A nanobody against an ArdC-like ssDNA-binding domain-containing protein from Aliarcobacter butzleri

The nanobody covered a largely hydrophobic face of the target, formed by helices and flanked by polar residues and an exposed strand. Structures and outcomes alike were computed, so every statement about binding is a prediction from a modeled interface and not a measurement.

The target sequence was: MKTNVERMYLESLENAMGQIKFPEAQAQINKVTGRSYRRLNQLILIAKQRELNSKCNQWVTKEQLEELGLKVKEKEFGTQLFSFKLKDIENSNLKEKVYSYYTVYNLEQLEKINTRKAS

The starting nanobody was: QVQLQESGGGLVQTGGSLRLSCKASGRFPELILMAWSRQAPGKQREFVASIAYVFDIAYYSGSVKGRFTVSRDNAKETVYLQMNDLKPEDSAVYYCAALVLLDAGGRSPFHLYWGRGTQVTVSS

The two are predicted to dock like this:
Amino acid sequence: MKTNVERMYLESLENAMGQIKFPEAQAQINKVTGRSYRRLNQLILIAKQRELNSKCNQWVTKEQLEELGLKVKEKEFGTQLFSFKLKDIENSNLKEKVYSYYTVYNLEQLEKINTRKAS
Amino acid sequence: QVQLQESGGGLVQTGGSLRLSCKASGRFPELILMAWSRQAPGKQREFVASIAYVFDIAYYSGSVKGRFTVSRDNAKETVYLQMNDLKPEDSAVYYCAALVLLDAGGRSPFHLYWGRGTQVTVSS
């Protein structure tokens, strides 16, 4: 869990990065949505792809694994990303930022679940 | 186990220049970026500048853009902040930070490490 100081600083970094273009061949995308990750998450995934020595720039969330019939290979580990949203405070006109941390996997870390189970 | 040591702070007159250094020590599984922040008395810590190691892309807060320059050496262990045209409102403790990707317990979480800070004081 990140502290409030860290969360505020990560937000400041995210805002300062703006809409930086990354080389298209190195831009990391979500396999299901086809959308590029942005800003700090893009940097995290470029670093992880290099650590994995992978040529694949496509990622799926943990939740998307079930939709795709995929599972994580043995001894493979996910990569933590973050985002934040504005959420209404109950009984108030104010909004608060809610930080979300979630895990993604490179396609090369994944394998298909056996699909012959109906037999 | 990342330690950051800032240096180069001091007293300078308005319009002057300073160059800050931050040396990282320890082992980094994967360094994503290094950054500078600052905190003036009675204020919250604020982002100043950062440099992403993947493409050496620099990012700046609006209050310092055009006056400050962040850079790093080829060893990836030291980052610099060249501060020009300094103003009294730039007076603060300047902190170095490193964002790293850790390999911990079956995850690859990221963490933000902080230095101890160096004082910059800009007099009128």

Numbering runs sequentially along each chain, without an antibody scheme. The binder's framework residues F47 and W114 lay against target Y9, its CDR2 covered target I20, F22 and I46, and its CDR3 reached target K48 and G78. This design served as the current lead until a variant outranked it.

The first variant combined R107L, S108D and P109V in CDR3 and was strongly disfavored by the calculation. Binder S108 had hydrogen-bonded to target K48 and G78, while its neighbors only grazed the target. Aspartate might have been repelled by target E51, but no reliable pose emerged to confirm this.

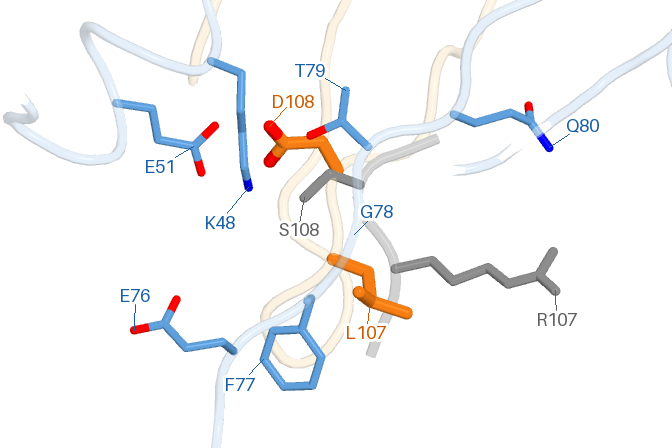
S108D and R107L laid onto the earlier pose near target K48, E51 and G78, with old side chains gray, new ones orange and target residues blue. In every panel, a dashed line is a polar contact in that particular model; the text counts only contacts that most of the models share.

With S50D, F55K and Y59R in CDR2, predicted affinity decreased sharply. Binder F55 had rested against target F22, P23, Q26 and I46, and binder Y59 against target A16, M17 and I20. The complex could not be modeled confidently; charges probably suited these mostly nonpolar patches poorly.

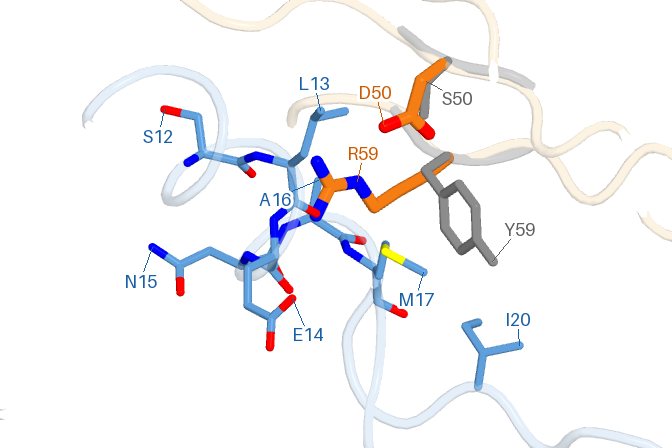
Y59R and S50D laid onto the earlier pose near target L13, M17 and I20.

The variant carrying L33F, F55S and S108K ranked lower. It enlarged a CDR1 side chain near target L13, removed the ring beside target F22 and put a positive charge near target K48. Its placement was uncertain, and any of these could have contributed.

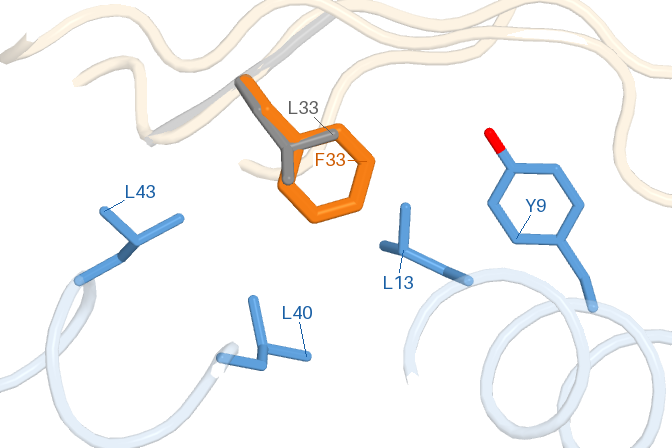
L33F beside target Y9, L13, L40 and L43.

E30D, I57V and G106A together were predicted to weaken binding greatly. Binder E30 had touched target A47, while the other positions only brushed target I20 and F77. No dependable pose was found, and these modest contacts did not explain the loss.

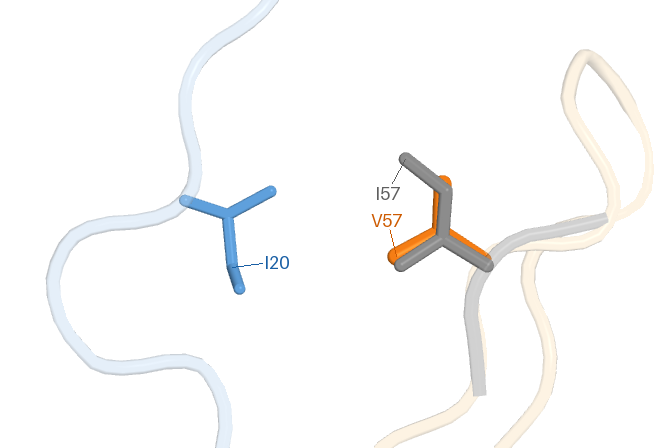
I57V laid onto the earlier pose beside target I20.

The combination of V54A, F55M, R107H and P109V was predicted to bind much more tightly and became the current lead. In CDR2, A54 eased away from target I46 and R50, while M55 kept the phenylalanine's partners. In CDR3, H107 made only light contact, but V109 settled against target Q80, and S108 gained a backbone hydrogen bond to that residue. Closer pairing with the target strand may have driven the gain, although no swap was isolated.

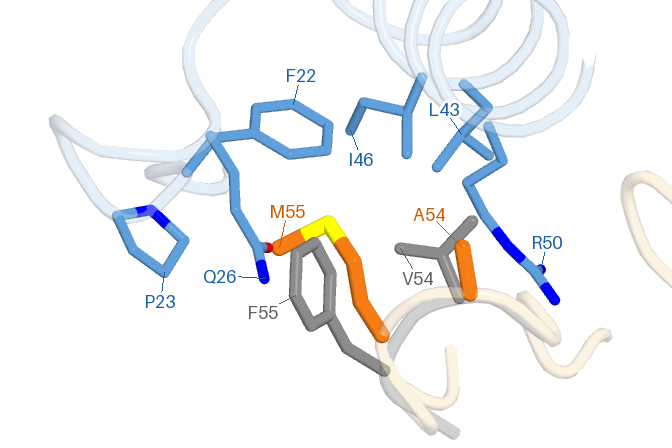
F55M and V54A near target F22, P23, I46 and R50.

L33W, S108Y and F110W, made on this new lead, ranked far lower. Binder W33 reached beyond target L13 to M17 and L43. Binder Y108 exchanged the hydrogen bond to target K48 for one to E51, and binder W110 lost the backbone bond to target K2. Binder F47 also left target Y9, suggesting that the added bulk disturbed the fit.

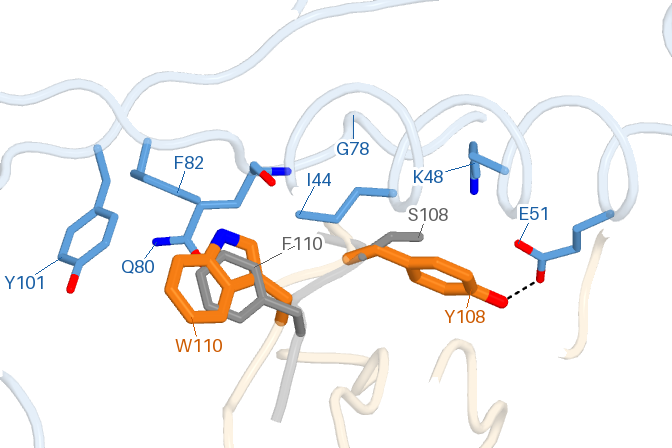
F110W and S108Y near target I44, K48, E51 and Q80.

Predicted affinity fell steeply with A52S, S108P and L112R, and the binder could not be placed with confidence. Proline lacks the amide hydrogen that binder S108 could donate to the target strand. The other swaps introduced polarity where binder A52 had met target L43 and binder L112 had met target E6 and Y9.

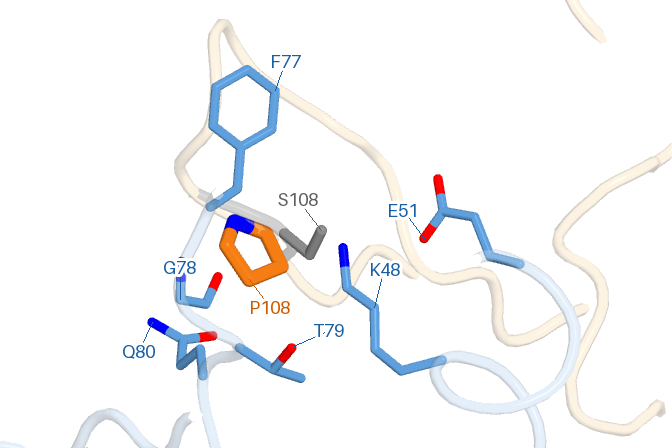
S108P laid onto the earlier pose near target K48, G78 and Q80.

The variant with I32L, G106H and S108T was predicted to bind more weakly. Binder T108 preserved the serine's hydrogen bonds, and binder H106 leaned on target F77. However, binder L32 kept target I44 but lost L43, and binder L99 and L101 lost contact with target L40, A47 and K48. Looser packing along that helix was a plausible cause.

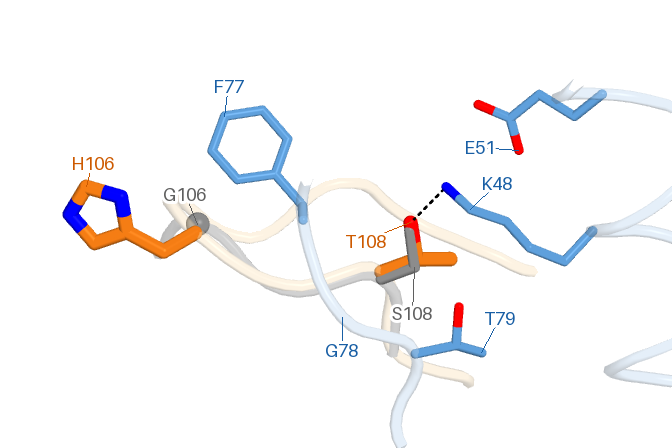
S108T and G106H near target K48, F77 and G78.

The calculation strongly disfavored L33Y, M55Y and L101M. Each added contacts: binder Y33 with target M17 and L43, binder Y55 through a hydrogen bond to target Q26, and binder M101 with target I44. Yet framework S37 and F47 lost target Y9, and F47 also lost target L13. As with tryptophan, a large ring at binder position 33 may have displaced the framework.

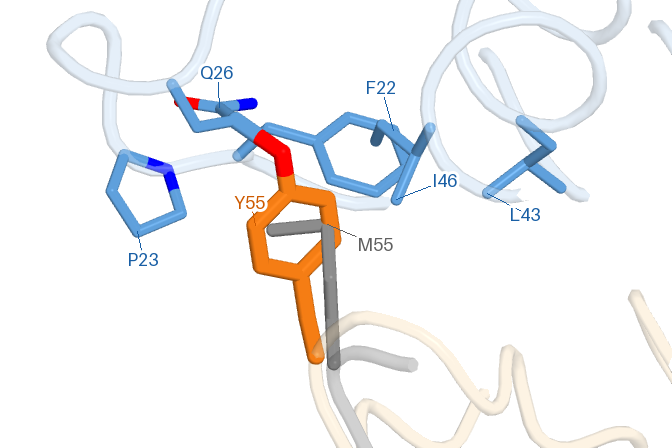
M55Y among target F22, P23, Q26, L43 and I46.

E30T, M55F and F110P increased predicted affinity, and this variant became the current lead. Binder T30 gave up a salt bridge with target R50 but touched A47 and hydrogen-bonded to E51. The restored binder F55 occupied the same patch as methionine. Binder P110 shed several of the ring's contacts yet retained target I44, Q80 and the backbone bond to K2; it may have compensated by stiffening CDR3.

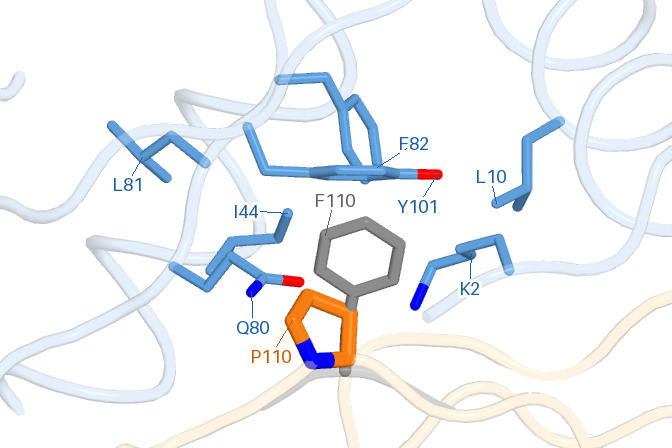
F110P near target K2, I44, Q80 and F82.

L33V, I57P, Y59F and G106A left predicted binding essentially unchanged, and the lead stayed. Binder V33 withdrew from target L13, binder P57 kept target I20, and binder F59 added target A16 and L43. Binder A106 gained a backbone bond to target G78, while binder F55 lost target Q26. Gains and losses apparently balanced.

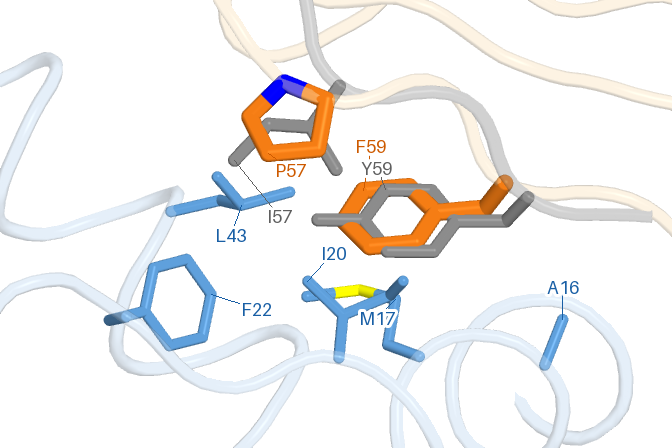
Y59F and I57P near target A16, M17, I20 and L43.

A variant bearing A54L, F55I, G106I and P110T ranked about level with the lead and was not kept. Binder L54 pressed against target I46, A47 and R50, while binder I55 traded target P23 and Q26 for L43. Binder I106 bonded to the target G78 backbone, and binder T110 added a hydrogen bond to target K2 but lost Q80. These positions seemed to tolerate different shapes.

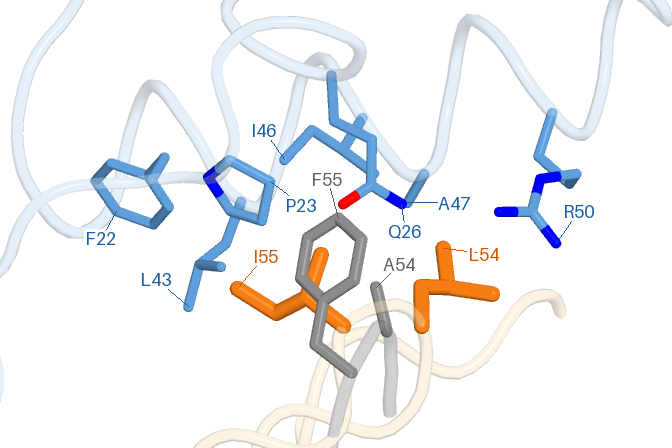
F55I and A54L near target F22, L43, I46 and R50.

A54P, D56G and H111R made no appreciable difference to predicted affinity and were set aside. Binder P54 sat more firmly on target I46, and binder position 56 had no consistent partner before or after. Binder R111 brought a like charge near target K2, possibly offsetting any gain.

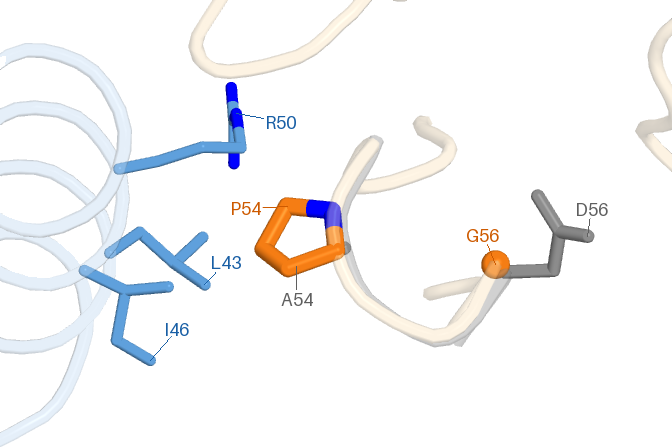
A54P and D56G near target L43, I46 and R50.

With L33Q, A52I and L101R, the binder was predicted to bind far more weakly. The original residues had contacted target L13, L43, and A47 and K48, respectively. No trustworthy pose resulted, leaving buried polarity, crowding at target L43 and repulsion from target K48 as possible causes.

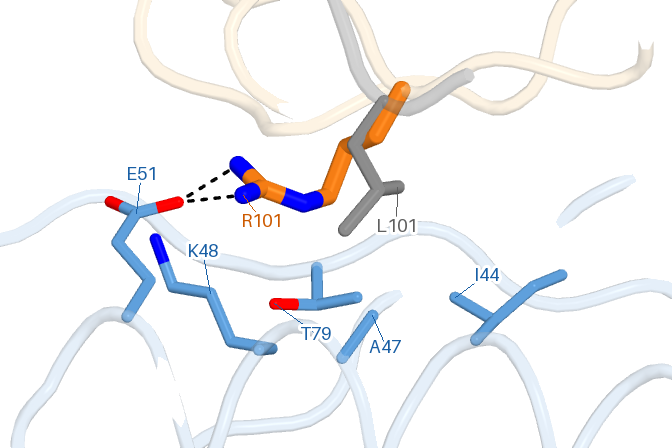
L101R near target I44, A47, K48 and E51.

Y53V, Y59M and H107L were predicted to strengthen binding, and this variant took the lead. Binder V53 grazed target R50, and binder M59 retained target M17 and I20. Binder L107 added target G78 to the histidine's contact with T103, and binder G106 gained a backbone bond to target G78, though binder F55 lost target I46. A better fit along the strand may have helped.

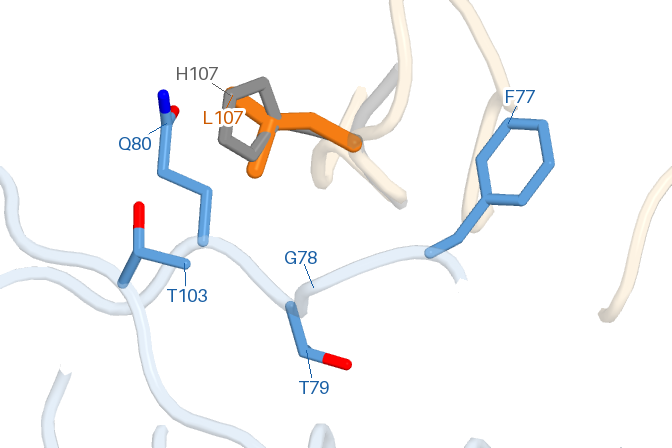
H107L beside target F77, G78, Q80 and T103.

This last variant was the best overall and ranked far above the start, with a confidently predicted interface. It carried E30T, Y53V, V54A, Y59M, R107L, P109V and F110P. Because R107L and P109V had also appeared in the first variant, S108D became the likeliest cause of that loss.

The final sequence was: QVQLQESGGGLVQTGGSLRLSCKASGRFPTLILMAWSRQAPGKQREFVASIAVAFDIAMYSGSVKGRFTVSRDNAKETVYLQMNDLKPEDSAVYYCAALVLLDAGGLSVPHLYWGRGTQVTVSS

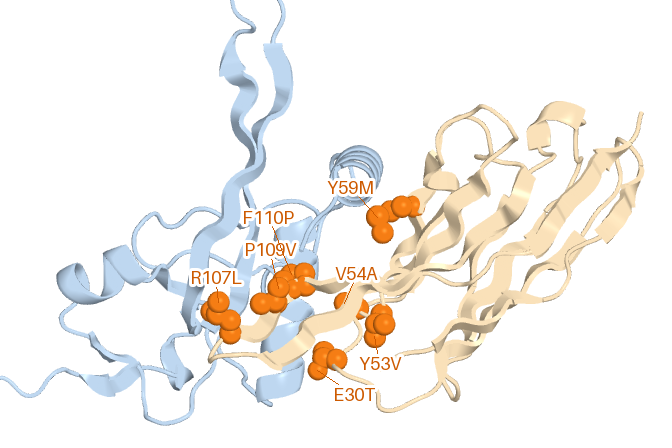
The final complex, with the target pale blue, the binder pale orange and side chains that differ from the start as orange spheres.

Overall, the predictions favored hydrophobic cover of the target helices combined with backbone pairing to the strand at target G78 and Q80. On the binder, this meant F47 and W114 against target Y9, I32 and A52 against target L43, and L101 beside target A47 and K48. Nonpolar residues suited binder position 55, by target F22, and position 59, by target M17 and I20. In CDR3, the favored arrangement was serine at 108, bonding to target K48 and the strand, with L107, V109 and P110 around it; binder T30 supplied a hydrogen bond to target E51. Although swaps were never tested singly, the predictions argued against aromatic or polar residues at binder position 33, new charges on the hydrophobic face, replacement of binder S108, and extra contacts gained at the framework's expense.